Designing a minibinder against bacterial holo-[acyl-carrier-protein] synthase

A protein surface that mixes arginines with nonpolar side chains poses two chemical problems at once. Arginines need water or polar partners, while nonpolar groups favor being covered, and a binder has to accommodate both within a small area. The largely helical site considered here, on bacterial holo-[acyl-carrier-protein] synthase, was such a surface.

The target sequence was: MIVGTGTDLVEIARVARSLERFGARFEERVFTPEEIAYCRRKVKTATESFAARFAAKEAGAKALGTGISRGVSWQEIEVIRRPGERPELFFHGRAAEWAVRLGARKAHLSLTHGRESAIAMVVLES

The starting design, a minibinder of 64 residues, was: DKEIEELLDEVALDVLLKVWGRHLPREFVEAIVRRYLRKNGYEVTDEEFEIYVKYIVEVVKSLL

Predicted starting complex, target first:
């Protein structure tokens, strides 16, 4: 049974400007160390990778029904991508507590980006 | 002052992430600036406070 859905579209340039303006401060507030390491390994597409993960966190928070609020932080919604595999989304801390309240047992994530935008879709399943 | 500049960067980031993609209410910025100043022990004049609030609003608007 679907217990939550969320979609988010983000302008890659807006994330790029935020990364440029705040540097490590933005990266470390929003992304986990593993996410930063993954995105930085994508030298030519690092900004797009960051933007996609930003969209995924927003989409995940919308699927929880909380947004990035009610104790849910950016780093508690984590995107993990193993080589050759599809990206996966995990909830931690307060976000995980909200997922349990919803009866969510699985989170499904789809990411894509074009030239200007990144989009994420999250489906939470019981 | 470098310490106040670092503080204002932190305030700007906090505001940006809380209002991402939405309208930026001035009263919200004022509340956050006041909280950070108090927490860090800064006493400022009304004029300095207005300058800091205006700066945060301008920085965040440029990034929205």
């Amino acid at each position: 049974m679907i217990v939550g859905t969320g979609t988010d579209l983000v302008e890659i340039a807006r994330v790029a400007r935020s990364l440029e303006r705040f540097g490590a401060r933005f990266e470390e507030r929003v992304f986990t160390p593993e996410e930063i390491a993954y995105c930085r390994r994508k030298v030519k597409t690092a900004t797009e990778s960051f933007a996609a993960r930003f969209a995924a966190k927003e989409a995940g928070a919308k699927a929880l029904g909380t947004g990035i609020s009610r104790g849910v932080s950016w780093q508690e919604i984590e995107v993990i991508r193993r080589p050759g595999e599809r990206p996966e989304l995990f909830f931690h801390g307060r976000a995980a507590e909200w997922a349990v309240r919803l009866g969510a047992r699985k989170a499904h994530l789809s990411l894509t980006h074009g030239r200007e935008s990144a989009i994420a879709m999250v489906v939470l399943e019981s | 002052d470098k310490e106040i500049e670092e503080l204002l960067d932190e305030v700007a980031l906090d505001v940006l992430l809380k209002v991402w993609g939405r309208h930026l209410p001035r009263e919200f910025v004022e509340a956050i600036v006041r909280r950070y100043l108090r927490k860090n022990g800064y006493e400022v004049t009304d004029e300095e406070f207005e300058i800091y609030v205006k700066y945060i609003v301008e920085v965040v608007k440029s990034l929205l």

All structures and changes in binding were computed predictions, and none was checked by experiment.

In the starting model, the binder's first helix supplied most of the interface. Its D9 formed a salt bridge with target R21, E10 with target R25 and R29, and D14 with target R29. Binder A12, L13 and L16 gathered around target F22, while binder L17 lay against target R29, V30, F54 and W74. In the following loop, binder W20 covered target V10, R14, V15 and F54. The third helix added Y55, hydrogen-bonded to target R21, and L63. Each variant was made from the best design so far, called the baseline, and compared with it.

Mutating E to Y at position 10 made predicted binding no different. The glutamate, in the binder's first helix, had paired with target R25 and R29, whereas the tyrosine only rested against R29. Meanwhile, binder D9 picked up a salt bridge to target R25, so a neighboring acid may have made up for the lost charge. The starting design remained the baseline.

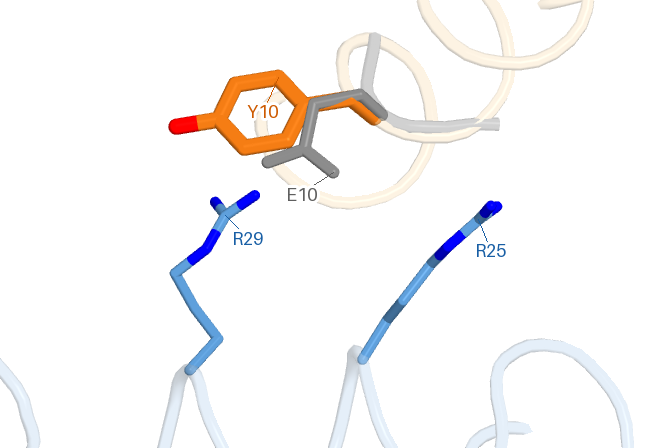
E to Y at position 10, with the old side chain in gray, the new one in orange, and target R25 and R29 in blue. These views use one predicted model apiece and draw its polar contacts as dashes; a bond that most other predictions lack is treated as absent in the text.

The predicted effect on affinity of L to E at position 63 was strongly detrimental. This third-helix leucine had lain against target R17, R21 and F22. Glutamate still touched the arginines but formed no salt bridge with them, and it lost F22. The likely cost was the exchange of nonpolar cover on an aromatic ring for a poorly compensated charge, which a new contact between binder L17 and target F26 did not offset. Leucine was kept.

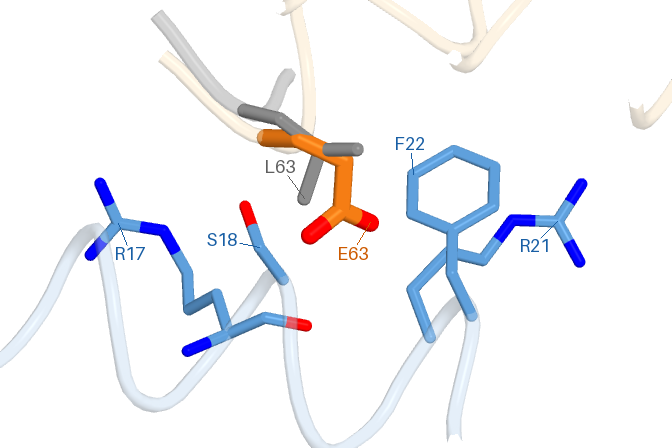
L to E at position 63, shown with target R17, S18, R21 and F22.

With E to K at position 5, the modelled interaction with the target was essentially unaffected. The glutamate, early in the first helix, had no lasting contact with the target. Lysine brought a positive charge near target R21, but any repulsion appeared to matter little, perhaps because water screens the charge of an exposed, flexible side chain. The mutation was not retained.

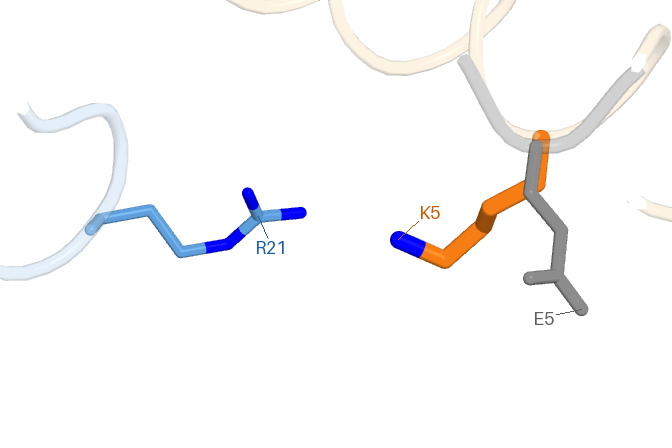
E to K at position 5, shown with target R21.

The next variant carried S to P at position 62, and its predicted affinity was raised relative to the baseline. Both serine and proline only grazed target R17, so the contacts did not explain the gain. Proline restricts the backbone and might have altered how the end of the third helix settled, although the removal of serine could equally have mattered. P62 became part of the baseline.

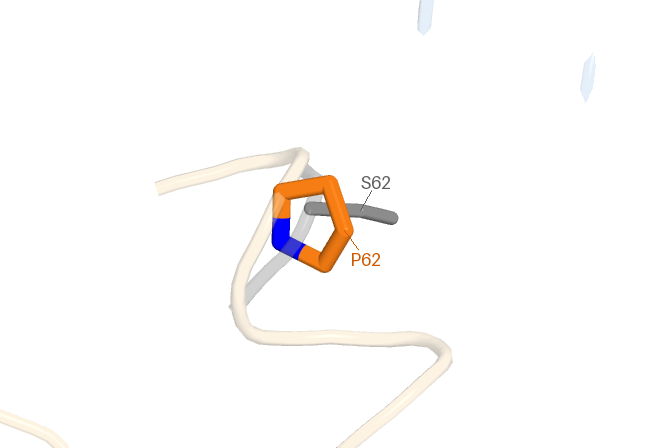
S to P at position 62, with no target residue near enough to be drawn.

The binder was then changed from L to Y at position 17, and the computed outcome for binding was a steep decline. From the first helix, leucine had reached target V30, F54 and W74, as well as R29. With tyrosine, the binder could not be placed reliably on the target, so there were no new contacts to interpret. Plausibly, this mostly nonpolar pocket required a close match in shape and chemistry, which a larger ring bearing a hydroxyl did not provide. L17 stayed.

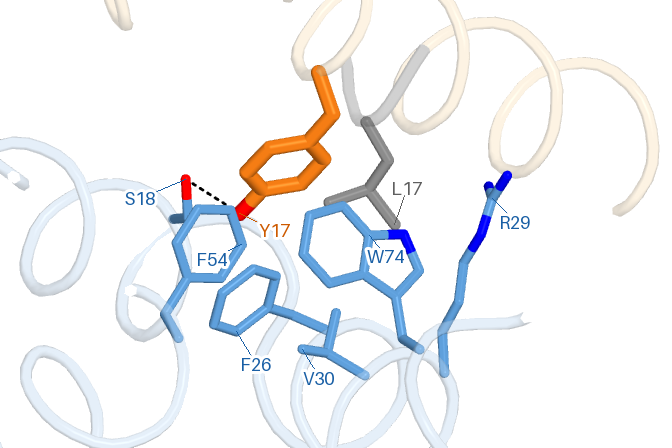
L to Y at position 17, shown with target S18, F26, R29, V30, F54 and W74.

Taken on its own, D to E at position 9 appeared to favor binding in the prediction. Glutamate preserved this first-helix position's salt bridge to target R21 and also lay along target R25. In addition, binder E6 gained a salt bridge to that same R25. The two acids differ by a single methylene group, so the benefit probably came from extra reach with no sacrifice of charge. E9 joined P62 in the baseline.

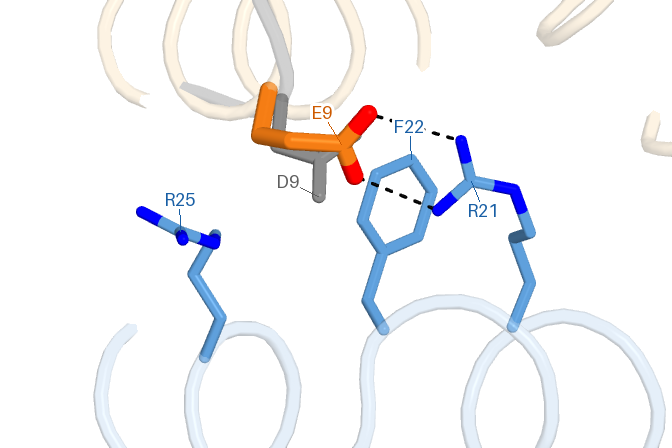
D to E at position 9, shown with target R21, F22 and R25.

Mutating E to F at position 5 left expected binding about the same. Neither the glutamate nor the phenylalanine held a persistent contact with the target. A large nonpolar side chain generally helps only when it has a surface to bury itself against, and this one apparently found none. The baseline kept E5.

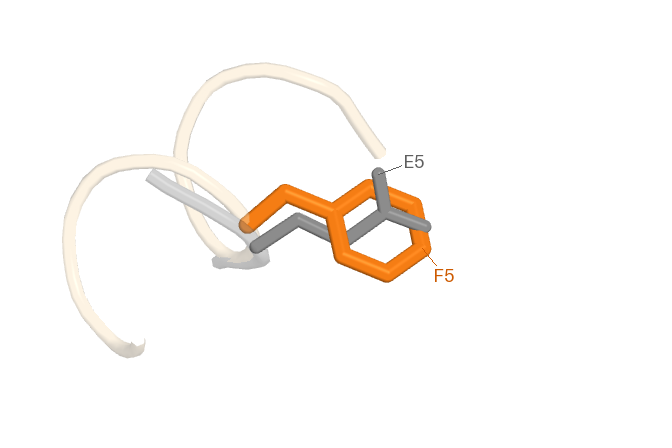
E to F at position 5, with no target residue close enough to appear.

For E to Q at position 10, no real effect on affinity was expected from the computation. Glutamate had leaned on target R25 and formed salt bridges with both R25 and R29. Glutamine, similar in size but neutral, replaced these with a hydrogen bond to R29. Exposed salt bridges often yield little net energy because both partners must give up some water, which may explain why these were dispensable. The baseline did not change.

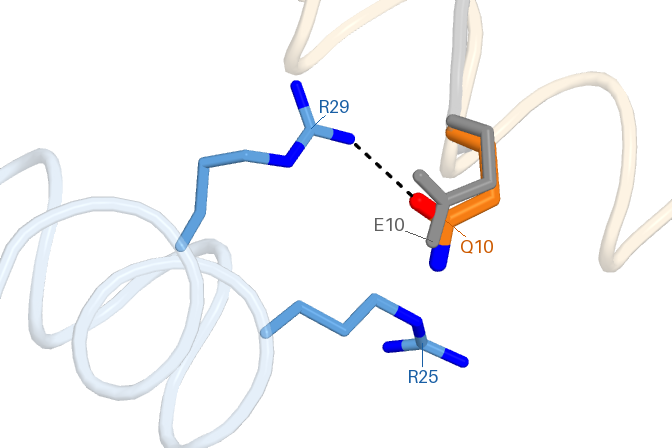
E to Q at position 10, shown with target R25 and R29.

With L to Q at position 64, the predicted interaction with the target benefited. At the binder's C terminus, just past the third helix, leucine had made a backbone hydrogen bond with target R14. With glutamine, this bonding extended to target R17 as well. Because the bonds involved the backbone, the side chain may have acted indirectly, letting the chain end sit more comfortably among the arginines. Q64 was carried forward with E9 and P62.

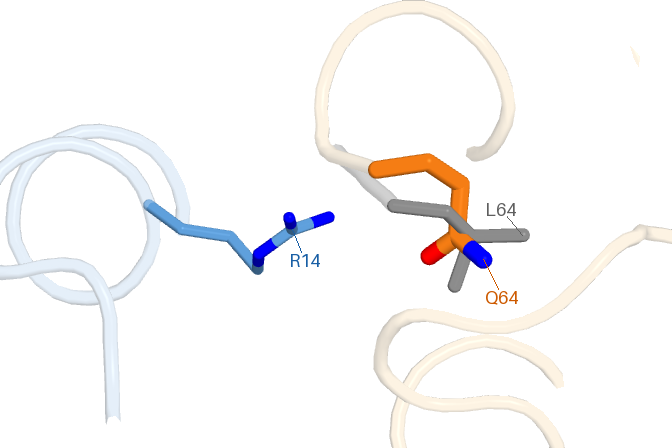
L to Q at position 64, shown with target R14.

Another variant carried E to I at position 9, and its computed affinity was lower than that of the baseline. Isoleucine kept the contact with target R25 and added target F22, but it gave up the salt bridge to R21. Elsewhere, binder L17 gained target F26, binder E10 stopped leaning on target R25, and binder Q64 lost its backbone hydrogen bond with target R17. The added nonpolar contact apparently could not repay these losses, and E9 was kept.

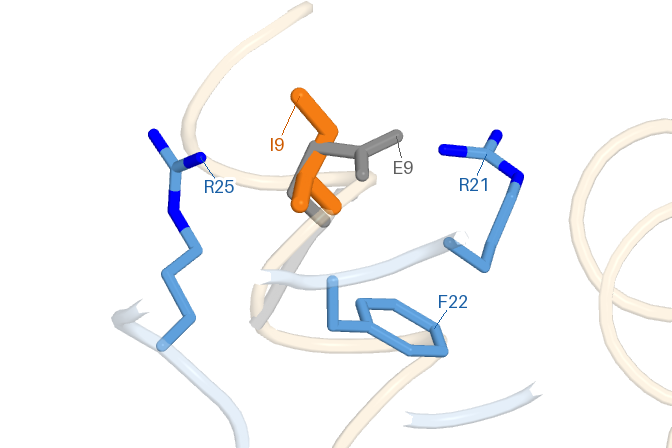
E to I at position 9, shown with target R21, F22 and R25.

When the binder was changed from L to V at position 17, the predicted outcome was a large decline in binding. In this baseline, leucine touched target V30, F54 and W74. Valine retained W74 but met F26 and R29 in place of V30 and F54, and binder E10 no longer rested against target R25. Being nonpolar was evidently not enough. Valine is shorter and branches next to the backbone, so it probably failed to fill the pocket, and it is also less suited to a helix. The variant was set aside.

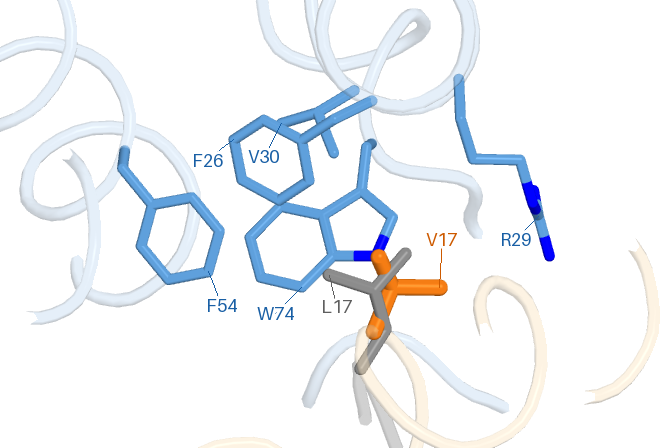
L to V at position 17, shown with target F26, R29, V30, F54 and W74.

By itself, P to Q at position 62 appeared neutral for modelled binding. In the baseline, proline by now had a backbone hydrogen bond with target R17, a residue that glutamine only brushed. Binder L63 took over backbone bonding to R17, while binder Q64 lost its bond to target R14. The end of the chain thus seemed able to rearrange these bonds at little cost, and proline was not uniquely suited to the position. With nothing gained, P62 stayed.

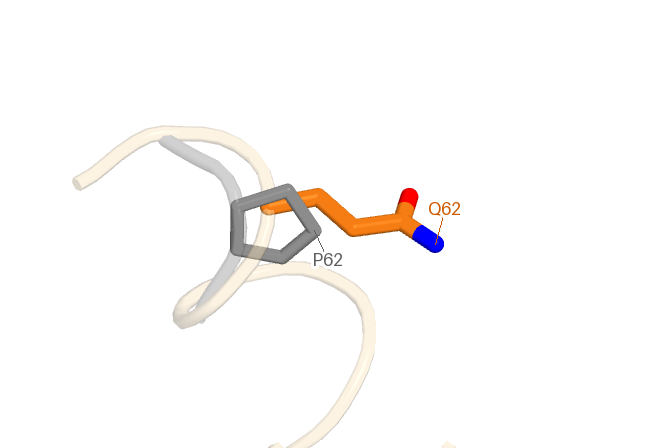
P to Q at position 62, with no target residue within drawing range.

Mutating E to M at position 9 made predicted binding weaker. Methionine spread across target R21, F22 and R25, but it could not reproduce glutamate's salt bridge to R21. Methionine is flexible and sits well in helices, so the earlier isoleucine result was unlikely to reflect branching alone. Together, the two variants suggested that the negative charge mattered here, and E9 again remained.

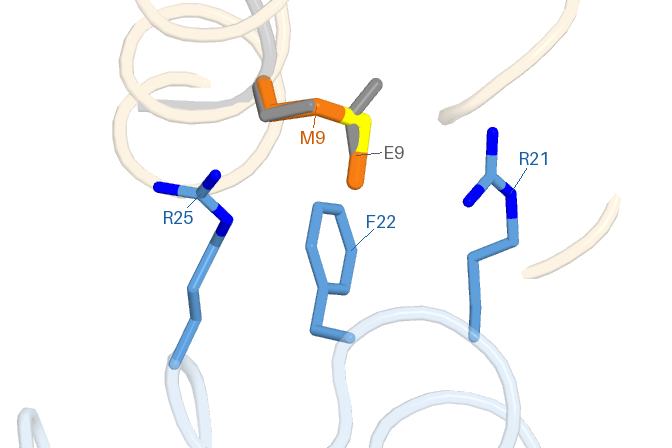
E to M at position 9, shown with target R21, F22 and R25.

The computed effect on affinity of L to K at position 17 was severely detrimental. Whereas leucine had nestled among target V30, F54 and W74, the lysine variant yielded no trustworthy arrangement of the complex. Lysine has the length to enter such a pocket, but its charged tip would presumably have had to shed water with no acidic partner waiting, and close to target R29. Leucine was retained.

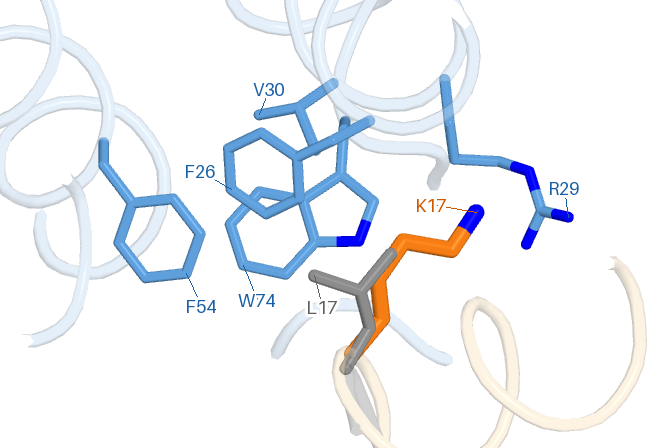
L to K at position 17, laid onto the earlier design's pose, with target F26, R29, V30, F54 and W74.

When E to Q at position 10 was tried again, now in the baseline containing Q64, the predicted interaction was largely unaffected. As before, a hydrogen bond to target R29 replaced the salt bridges to R25 and R29 and the packing against R25. The contrast with binder position 9 was instructive: adjacent glutamates both formed salt bridges, yet only position 10 tolerated the neutral replacements tried. E10 stayed in the baseline.

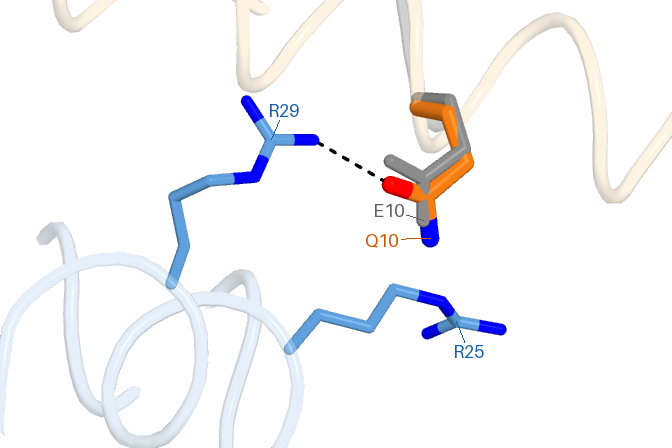
E to Q at position 10, drawn beside target R25 and R29.

A further variant carried L to D at position 16, and its predicted affinity was neither clearly raised nor lowered. This first-helix leucine had touched target F22. Aspartate maintained that contact and added a salt bridge to target R14 and a hydrogen bond to target S18. Binder L17 also gained target F26. Near the C terminus, binder L63 formed backbone hydrogen bonds with target R14 and R17, while binder P62 lost its bond to R17 and Q64 its bond to R14. Unlike the glutamate at position 63, this acid found polar partners, which may have balanced the cost of removing a leucine. It was not adopted.

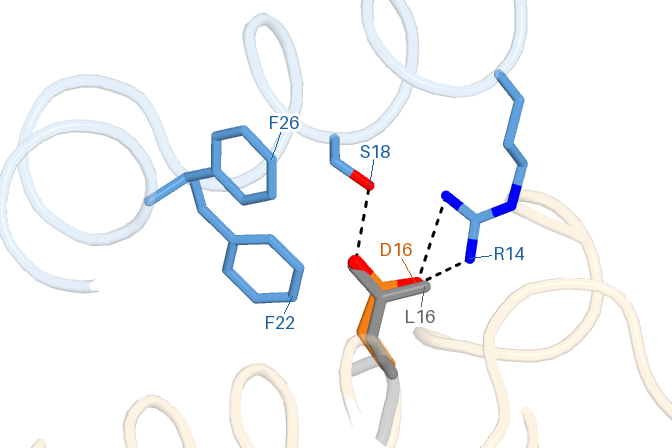
L to D at position 16, shown with target R14, S18, F22 and F26.

The best design overall combined D to E at position 9, S to P at position 62 and L to Q at position 64. It was predicted to bind far better than the starting design, and its interface was modelled with confidence.

Its sequence was: DKEIEELLEEVALDVLLKVWGRHLPREFVEAIVRRYLRKNGYEVTDEEFEIYVKYIVEVVKPLQ

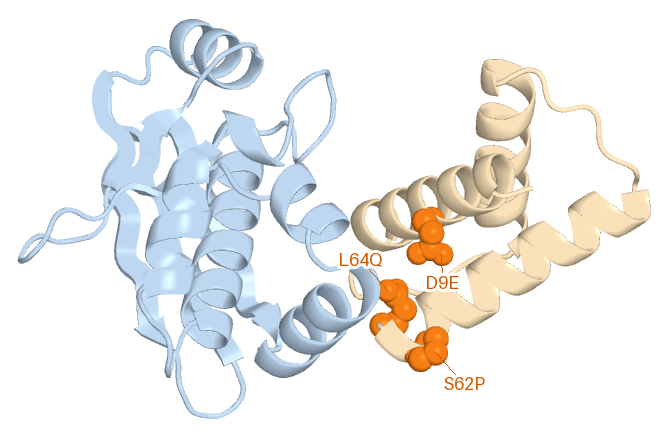
The whole final complex, with the target in pale blue, the binder in pale orange, and the side chains that differ from the start as orange spheres.

Taken together, the predictions favored a closely fitted nonpolar center with polar groups around it. Binder position 17 needed leucine, among the residues tried, to meet target V30, F54 and W74. Position 63 strongly favored leucine over glutamate beside target F22. Binder A12, L13 and W20 completed the nonpolar face, and Y55 and V59 met target R21, although none of these was tested by mutation.

At the rim, the predictions favored glutamate at binder position 9, where it could pair with target R21 while lying along R25. They also favored glutamine over leucine at position 64, with proline or glutamine at 62, in a chain end that made backbone hydrogen bonds with target R14 and R17. Positions 5, 10 and 16 tolerated the replacements tried but gained nothing from them. The changes to avoid, by these predictions, were a bulkier, shorter or charged residue at 17, a nonpolar residue at 9, and an acid at 63, where nearby arginines did not guarantee a salt bridge.